The starting design is an antibody Fv that has no reliably predicted position on its target, a carrier domain-containing protein from Actinomycetes. All structures and binding outcomes described here are computed, not measured.

Target sequence: MPDATLTAELKDYLESEALIRFGEEITEDTDLFKAGVLDSFGYIALMNHLHERYGVELGEELLDSVRVSLRAIVELVEASAVPSAAHGEDGR

Starting design: VH: QVQLQQPGAELVKPGASVKLSCKASGYTFTKNTMHWVKQRPGRGLEWIGRINPYSGLAKYNEKFKSKATLTVDKPSSTAYMQLSSLTSEDSAVYYCARDPEDLKDLVEYWGQGTTLTVSS VL: QAVVTQESALTTSPGETVTLTCRSSTGAVTIFNLPNWVQEKPDHLFTGLIGGTSNRAPGVPARFSGSLIGDKAALTITGAQTEDEAIYFCALLYGTYLVFGGGTKLTVL

Predicted complex (target, then binder):
């Protein structure tokens, strides 16, 4: 499905900015924060990136315990995207 | 419990390089990012950068990109910071500090600091 | 480059309430700057006090509280004690880098 582009973009961001290496031990479903591969700075920077790049709303609940895996982040972006009408892009 | 052990002092000459150590114990070394911080008297604290001990990858404050190199040795649970081309401006106390496991728990674990003196 | 500004020194008395502030050169401080407060006592003894704006670290006395007041992060000590005499640093997150303030020397007379 077309959302492979979003997954690839977010994977690239996590590897470059959160200093993560996806592979055998760190997968799409690994909770990056609880596994210790994503620190507090990386998490907040990720949330700001999602807001600026994809329009994800930032709320205080994002500072509570949140599952942070590549798959969960993709789902968050997809769920936060206003279906096509709001951002003028192909929402998917 | 969690401890970050640093040597108390280092004395080096201008132009040299030094490698400062931070030995971690009391937790799984690869689970938490390690930060390095510089303190000069009256100048406050400066964040140098951080390293992910799992991947060995580091991010730096732009001011320190050409000065500092962060590395880890997983078997010994030790983080290192190498400082190059030392000048008197590099005389300071240098701390390692562990990132928290929870966003609501702040950096609770600091090393004792290494006092670096650059003197001819 | 972002600059984080704190009062250089404040004086209070035992039992009084004192508030230390932390200002950002880029605008209002928000929870996403992840305001942090660290106490330095003699012999370079650092203790984390407050993270994520208002969250007290384990073992930190309840008289310490963190908040956002106006455009600034704030550390309030309600009922200051003589052992609270120390230097207090705030730190703010900007993107992927952290910036410390210059520190506030708190004197408790």
């Amino acid at each position: 499905m077309p959302d492979a582009t979003l997954t690839a973009e977010l994977k690239d961001y996590l590897e470059s900015e959160a200093l993560i290496r996806f592979g055998e031990e760190i997968t799409e479903d690994t909770d990056l924060f609880k596994a210790g591969v994503l620190d507090s700075f990386g998490y907040i920077a990720l949330m700001n990136h999602l807001h600026e790049r994809y329009g994800v709303e930032l709320g205080e609940e994002l500072l509570d315990s949140v599952r942070v895996s590549l798959r969960a982040i993709v789902e968050l972006v997809e769920a936060s995207a206003v279906p096509s009408a709001a951002h003028g892009e192909d929402g998917r | 419990q969690v401890q970050l052990q640093q040597p108390g002092a280092e004395l080096v000459k201008p132009g040299a390089s030094v490698k400062l150590s931070c030995k971690a114990s009391g937790y799984t070394f690869t689970k938490n990012t390690m930060h390095w911080v510089k303190q000069r008297p009256g100048r406050g604290l400066e964040w140098i950068g951080r390293i992910n001990p799992y991947s060995g990858l580091a991010k730096y404050n732009e001011k320190f990109k050409s000065k500092a190199t962060l590395t880890v040795d997983k078997p010994s649970s030790t983080a290192y910071m190498q400082l190059s081309s030392l000048t008197s401006e590099d005389s300071a106390v240098y701390y390692c500090a562990r990132d928290p496991e929870d966003l609501k728990d702040l950096v609770e674990y600091w090393g004792q600091g290494t006092t670096l003196t650059v003197s001819s | 480059q972002a600059v984080v500004t704190q009062e250089s020194a404040l004086t209070t008395s035992p039992g009084e309430t004192v508030t230390l502030t932390c200002r950002s050169s880029t605008g209002a401080v928000t929870i996403f700057n992840l305001p942090n407060w660290v106490q330095e006592k003699p012999d370079h003894l650092f203790t984390g006090l407050i993270g994520g704006t208002s969250n007290r670290a384990p073992g930190v006395p309840a008289r310490f509280s963190g908040s956002l007041i106006g455009d600034k992060a704030a550390l309030t000590i309600t009922g200051a004690q003589t052992e609270d005499e120390a230097i207090y640093f705030c730190a703010l997150l900007y993107g992927t880098y952290l910036v410390f303030g210059g520190g506030t020397k708190l004197t408790v007379l």

Binder residues carry the label HC (heavy chain) or LC (light chain), and numbered residues without either label belong to the target. Numbering runs sequentially along each chain and follows no antibody scheme. Each step applies one or more swaps to the reference, the best design so far.

The first step is LC F32Q, in CDR-L1. With no dependable starting pose, the old phenylalanine has no contacts to assign. Given this swap, the variant is expected to bind about as well as the reference, which stays. The new glutamine lies against target Asn48 and makes a backbone hydrogen bond with it, but a plausible contact need not bring a predicted gain.

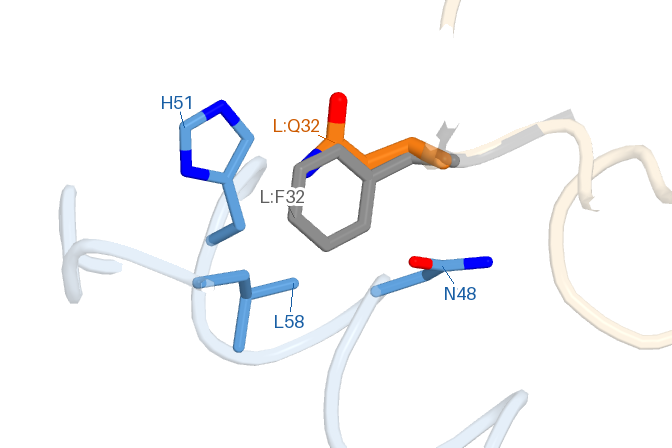
LC F32Q near target Asn48, His51 and Leu58, with the old side chain in gray, the new one in orange and target residues in blue. Throughout, dashed lines are the polar contacts of just the one model drawn; a bond that most other predictions lack is treated as absent in the text.

Next, LC L93W puts a large indole in CDR-L3, replacing a leucine whose partners are likewise unknown. By the model's reckoning, this variant is a weaker binder than the reference, and it is dropped. It also lacks a dependable pose, so no contact explains the loss.

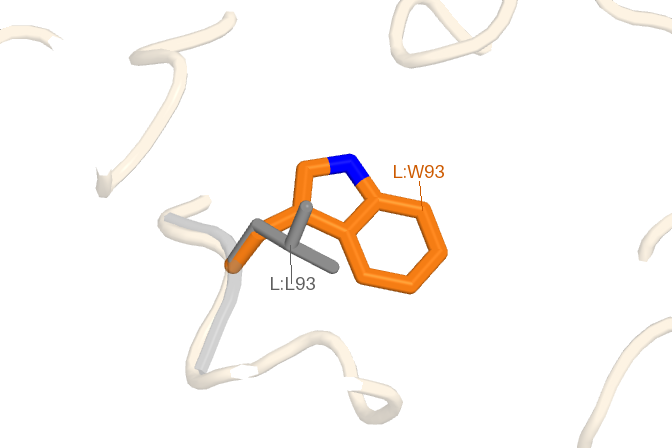
LC L93W, with no target residue near enough to draw.

HC L57I moves the branch point of a CDR-H2 side chain, again one with no assignable contacts. The variant is predicted to bind about as tightly as the reference and is not kept. Its placement remains uncertain, and so conservative a swap may simply change too little.

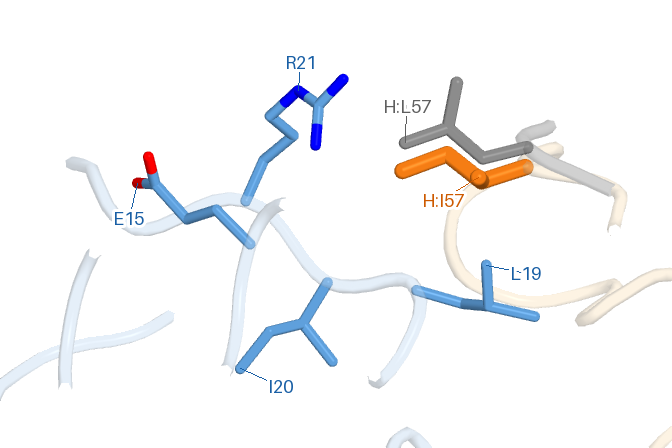
HC L57I beside target Glu15, Leu19, Ile20 and Arg21.

The next step combines HC K31R in CDR-H1 with HC D99N and HC L106Q in CDR-H3. None of the old residues has known partners. With these swaps, the variant is expected to surpass the reference in binding, and it becomes the new reference.

The binder now has a defined pose. HC Arg31 rests on target Gly36, HC Asn99 hydrogen-bonds to Asp39 while lying against Asp39 and Phe41, and HC Gln106 grazes Ile44. Turning an aspartate into a neutral amide plausibly removes repulsion from Asp39, although this step alone cannot apportion the credit.

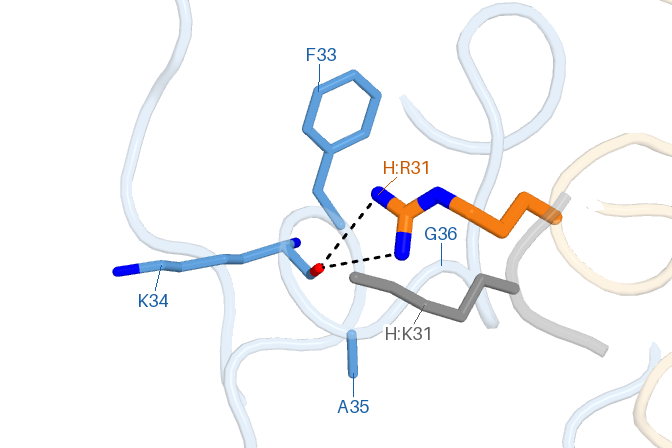
HC K31R beside target Phe33, Lys34, Ala35 and Gly36.

HC R31K then restores the lysine where arginine rests on Gly36. The model rates this variant as good a binder as the reference, so arginine stays. Lysine makes the same contact. Undoing one swap in a group is informative: the preceding gain probably comes from one or both of the CDR-H3 changes.

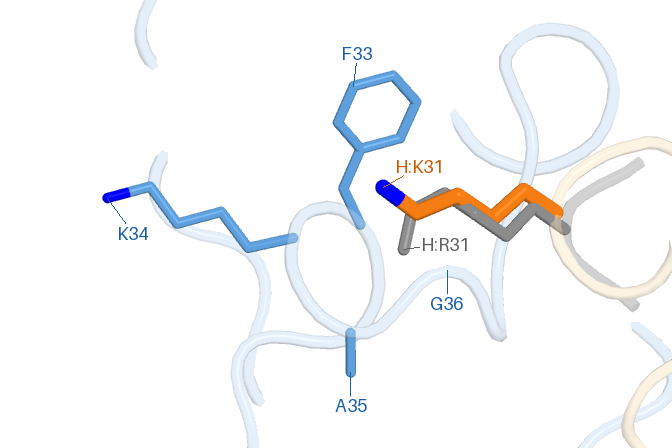
HC R31K beside the target stretch from Phe33 to Gly36.

HC D102S removes a charge from CDR-H3, at an aspartate that only brushes Ser40. Predicted binding is about as tight as before, and the reference is unchanged. Serine brushes Ser40 just as lightly, suggesting that charge matters little at this peripheral spot.

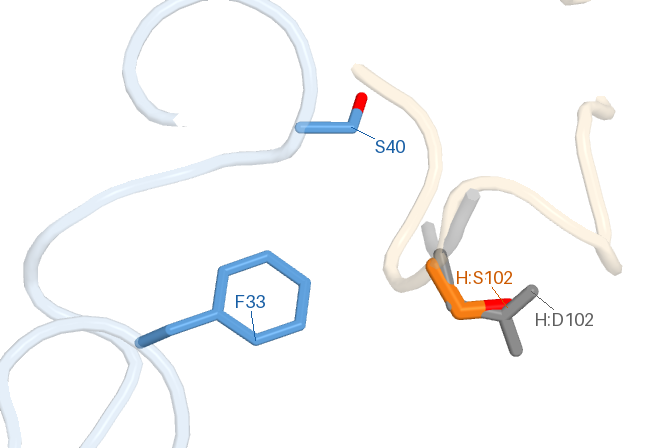
HC D102S near target Phe33 and Ser40.

LC L93F introduces an aromatic ring where the CDR-L3 leucine now sits against Phe41. The variant is expected to bind better than the reference, and the swap is carried forward. The ring touches both Phe41 and Ala45, probably covering this hydrophobic face of the target helix more fully. Elsewhere, HC Leu57 gains contact with Arg21, while LC Thr96 loses its hold on Glu17. The earlier tryptophan at this position may have been too bulky, but it was tried in a design without a settled pose, so the comparison is loose.

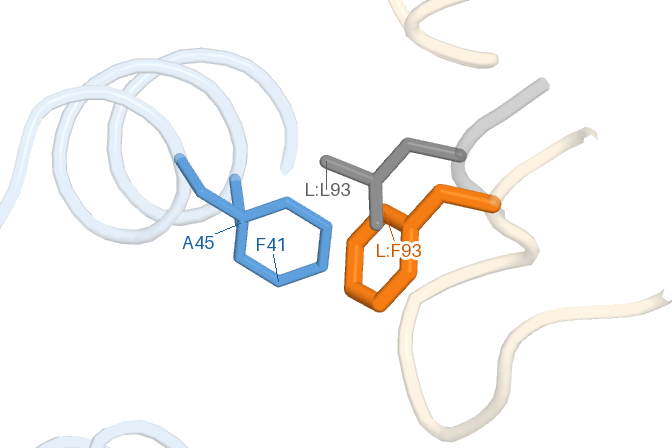
LC L93F with target Phe41 and Ala45.

HC E108L replaces a CDR-H3 glutamate that has no consistent contact with the target. By the model's reckoning, the result is a far stronger binder, and it takes over as the reference. The leucine settles against Phe41. A carboxylate is costly to bury beside a nonpolar ring, whereas leucine can help shield that ring from water. Shedding a negative charge may also help against an acidic target.

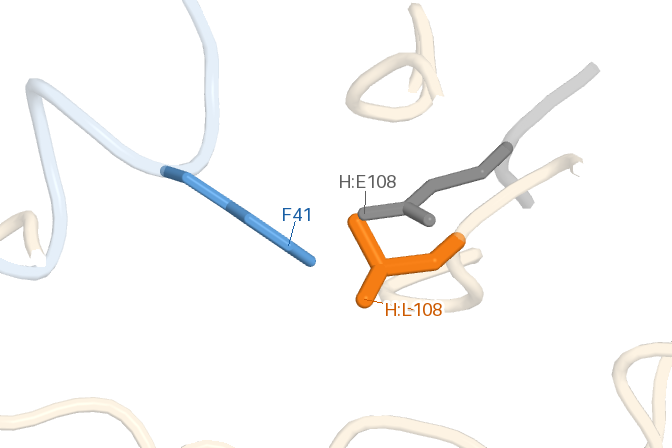
HC E108L with target Phe41.

LC F32Y adds a hydroxyl to the CDR-L1 ring that now lies on Ile44 and Asn48. The variant is predicted to bind about as tightly as the reference, so phenylalanine remains. Tyrosine keeps both contacts and reaches Leu58, while HC Leu103 picks up Phe33. The added contacts apparently contribute little.

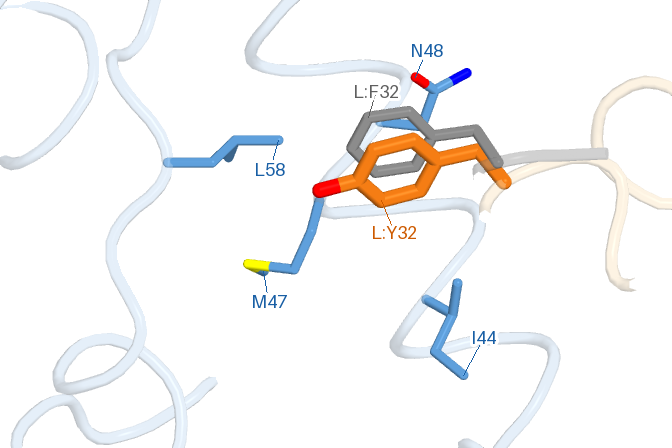
LC F32Y among target Ile44, Met47, Asn48 and Leu58.

HC S55A, HC P100I and LC G95S come together. In the reference, HC Ser55 in CDR-H2 hydrogen-bonds to the backbone of Leu19. HC Pro100 in CDR-H3 makes a backbone hydrogen bond with Ser40 and leans on Phe41, and LC Gly95 in CDR-L3 grazes Ala45. Given these swaps, binding is expected to fall far short of the reference, and all are discarded.

HC Ala55 loses the hydrogen bond and only skims Leu19 and Arg21. HC Ile100 keeps the Ser40 bond but leaves Phe41, and LC Ser95 has no stable partner. Packing of HC Asn99 on Asp39 and LC Phe32 on Ile44 also goes, although HC Arg50 gains Phe41 and HC Leu103 gains Phe33. The missing hydroxyl could be responsible, as could replacing proline or glycine, both of which shape loops. The step cannot separate these causes.

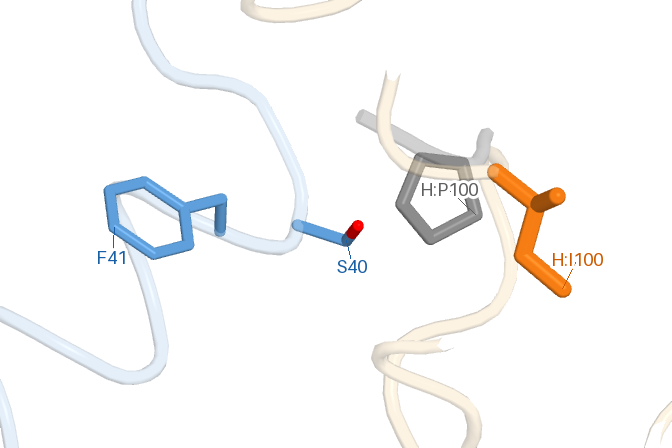
HC P100I with target Ser40 and Phe41.

HC R31Q changes the CDR-H1 arginine, which in the current reference touches Gly36 and hydrogen-bonds to the backbone of Lys34. The model finds the variant as good a binder as the reference, which is retained. Glutamine loses the bond but keeps Gly36. Together with the lysine result, this suggests that several long polar side chains serve equally well here.

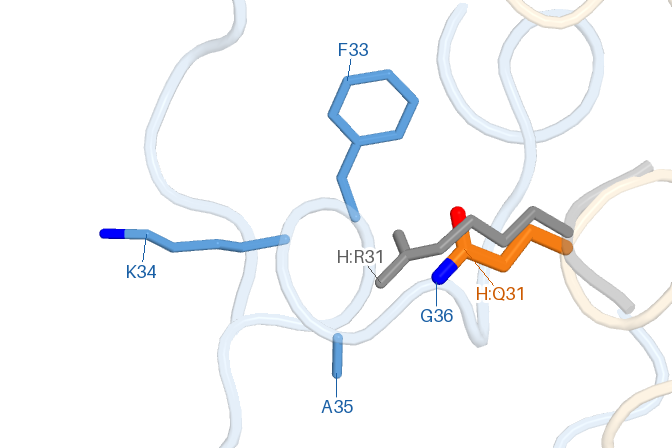
HC R31Q near target Phe33, Lys34, Ala35 and Gly36.

HC L103F enlarges a CDR-H3 leucine nestled among Ser40, Tyr43, Ile44 and Leu63. Computed binding is about level with the reference, and leucine stays. The ring gains Phe33 but gives up Leu63, and HC Asp102 adds a backbone hydrogen bond with Ser40. This looks like an even trade within a largely hydrophobic patch.

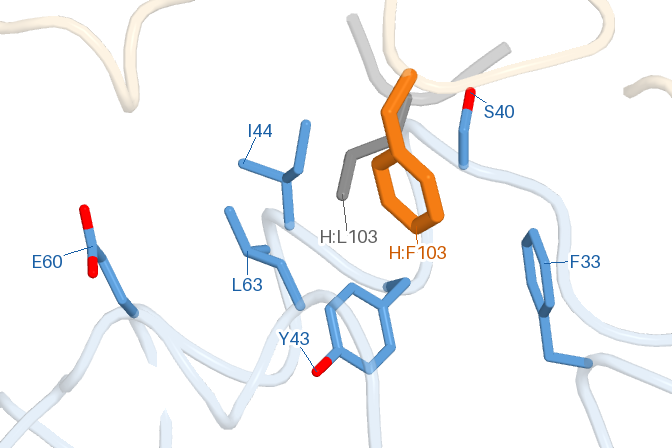
HC L103F among target Phe33, Ser40, Tyr43, Ile44 and Leu63.

The next step joins HC L103V, LC F32Y and LC T96S. The old leucine occupies that same patch, the phenylalanine lies on Ile44 and Asn48, and the CDR-L3 threonine is once again hydrogen-bonded to Glu17. The variant is expected to equal the reference in binding and is not adopted. HC Val103 exchanges Tyr43 for Phe33, LC Tyr32 adds Leu58, LC Ser96 keeps the Glu17 bond, and HC Arg50 gains contact with Leu19. Each swap preserves the old residue's basic chemistry, which may explain the tolerance.

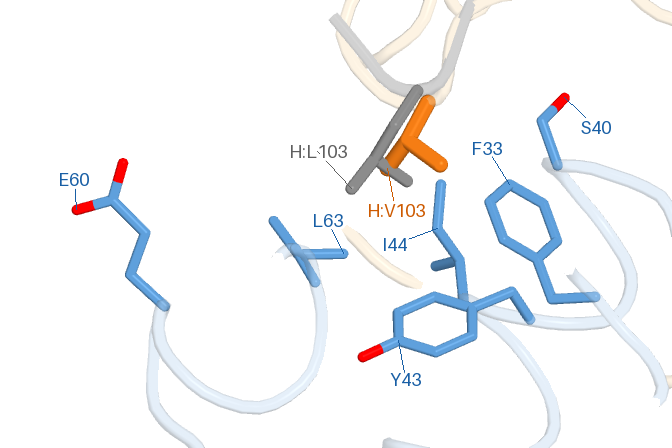
HC L103V among target Phe33, Ser40, Tyr43, Ile44 and Leu63.

LC L34E places a glutamate in CDR-L1, where leucine touches Phe41 and Ile44. By the model's reckoning, the variant binds as well as the reference, which stands. Glutamate leaves Phe41, keeps Ile44 and hydrogen-bonds to Asn48. HC Thr33, HC His35 and HC Arg50 all gain contact with Phe41, while HC Pro100 loses it and HC Asn99 lets go of Asp39. The new contacts may offset the lost ones, with Phe41 still covered by other neighbors.

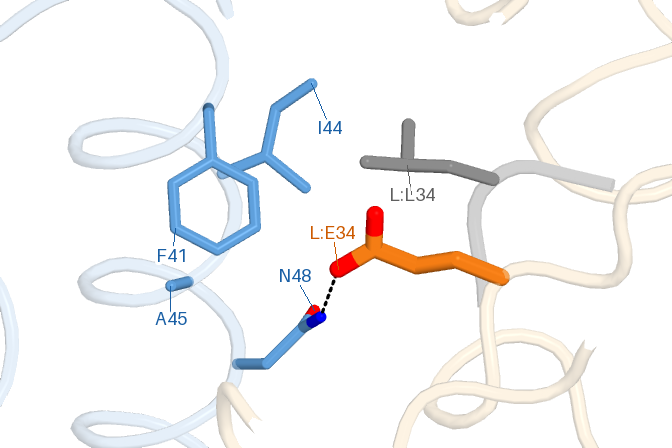
LC L34E with target Phe41, Ile44, Ala45 and Asn48.

HC L108S puts a small polar side chain in place of the CDR-H3 leucine that lies against Phe41. The variant is predicted to bind far less tightly than the reference, so leucine is kept. Serine makes no lasting contact with the target. HC Pro100 also loses Phe41, HC Asn99 no longer packs against Asp39, and HC Asn52 loses its bond to the Ala18 backbone. Since both glutamate and neutral serine fare much worse than leucine, the benefit here probably comes from hydrophobic packing more than from removing a charge.

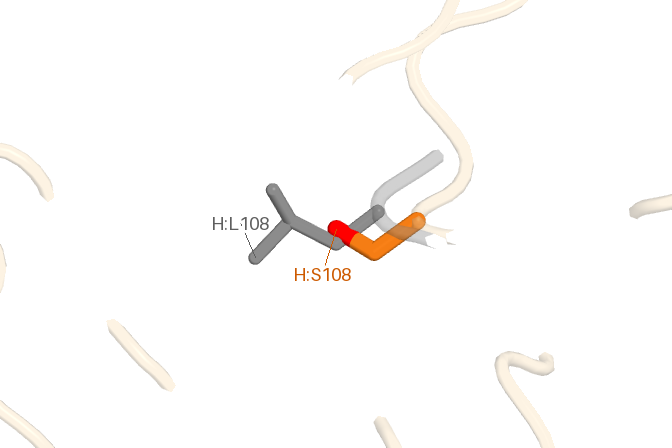
HC L108S, with no target residue near enough to draw.

Another step groups HC A58L, LC F32Q and LC F93V. Beforehand, HC Ala58 in CDR-H2 grazes Leu19, LC Phe32 lies on Ile44 and Asn48, and LC Phe93 meets Phe41. With these swaps, the variant is expected to bind far more weakly than the reference, and it is set aside.

The binder shifts on the target. HC Leu58 finds no steady partner, LC Gln32 retains only Ile44, and LC Val93 still touches Phe41. HC His35 and HC Arg50 gain Phe41, and HC Asn52 bonds to the Gly36 backbone. However, HC Arg31 leaves Gly36, and the hydrogen bonds from the HC Thr33 backbone to Asp39 and from HC Arg50 to the Glu17 backbone disappear. Losing the ring of LC Phe93 is a reasonable suspect, since leucine is also less favored there, but no single swap can be blamed.

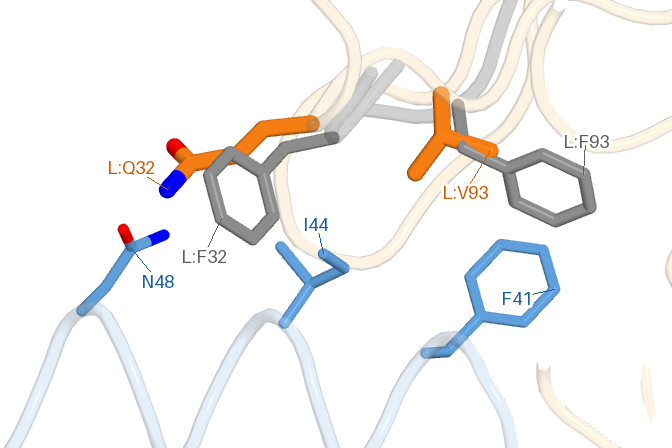
LC F32Q and LC F93V with target Phe41, Ile44 and Asn48.

LC F32N substitutes a short amide for the ring on Ile44 and Asn48. The model judges the variant as good a binder as the reference, and the swap is not kept. Asparagine gives up Ile44 but stays against Asn48 and hydrogen-bonds to it, so a polar contact may compensate for lost packing.

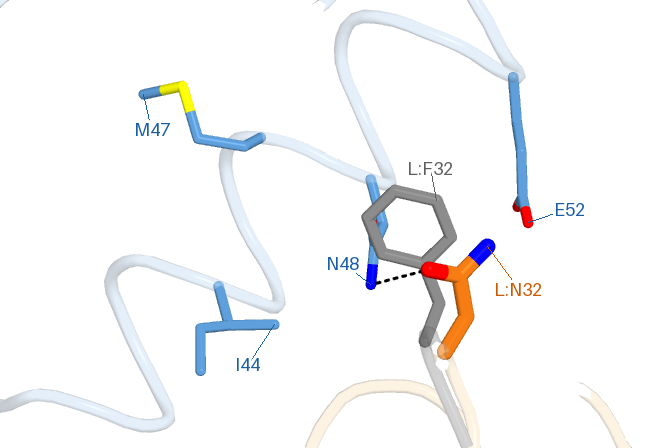
LC F32N among target Ile44, Met47, Asn48 and Glu52.

The best design overall carries HC K31R, HC D99N, HC L106Q, HC E108L and LC L93F. It is predicted to bind far better than the starting design, with a confidently modelled interface.

Final design: VH: QVQLQQPGAELVKPGASVKLSCKASGYTFTRNTMHWVKQRPGRGLEWIGRINPYSGLAKYNEKFKSKATLTVDKPSSTAYMQLSSLTSEDSAVYYCARNPEDLKDQVLYWGQGTTLTVSS VL: QAVVTQESALTTSPGETVTLTCRSSTGAVTIFNLPNWVQEKPDHLFTGLIGGTSNRAPGVPARFSGSLIGDKAALTITGAQTEDEAIYFCALFYGTYLVFGGGTKLTVL

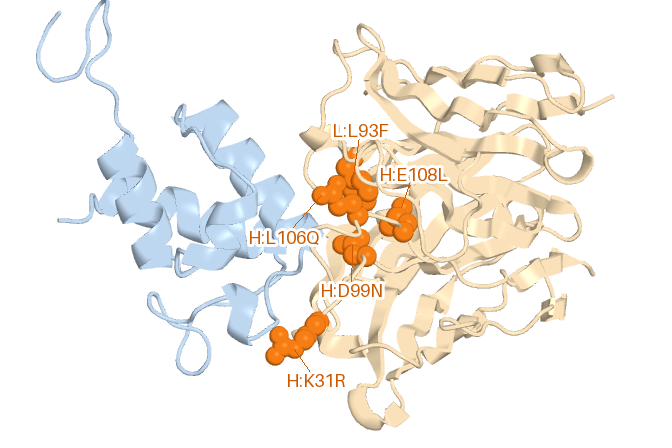
The whole final complex, with the target in pale blue, the binder in pale orange and side chains that differ from the start as orange spheres.

Above all, the predictions favor a binder that surrounds target Phe41 with nonpolar surface. The clearest preferences are leucine at HC 108 and phenylalanine at LC 93, with HC Asn99, HC Pro100, HC Gln106 and LC Leu34 also touching the ring. Beside it, Asp39 is met by neutral hydrogen-bonding partners, HC Thr33 and HC Asn99. A second patch, from Glu17 to Leu19, takes salt bridges from HC Arg50 and HC Lys59 and hydrogen bonds from HC Asn52, HC Ser55 and LC Thr96, while HC Tyr54 reaches Glu25. These polar contacts are modelled, but none of their residues is swapped alone.

Other positions allow more choice. Predicted binding holds with arginine, lysine or glutamine at HC 31, aspartate or serine at HC 102, hydrophobic side chains of several sizes at HC 103, an aromatic or an amide at LC 32, and even glutamate at LC 34. The predictions argue against a small polar or acidic residue at HC 108 and a smaller aliphatic one at LC 93, and less firmly against tryptophan there. They also disfavor combined swaps that disturb the packing around Phe41 and the neighboring hydrogen bonds at once.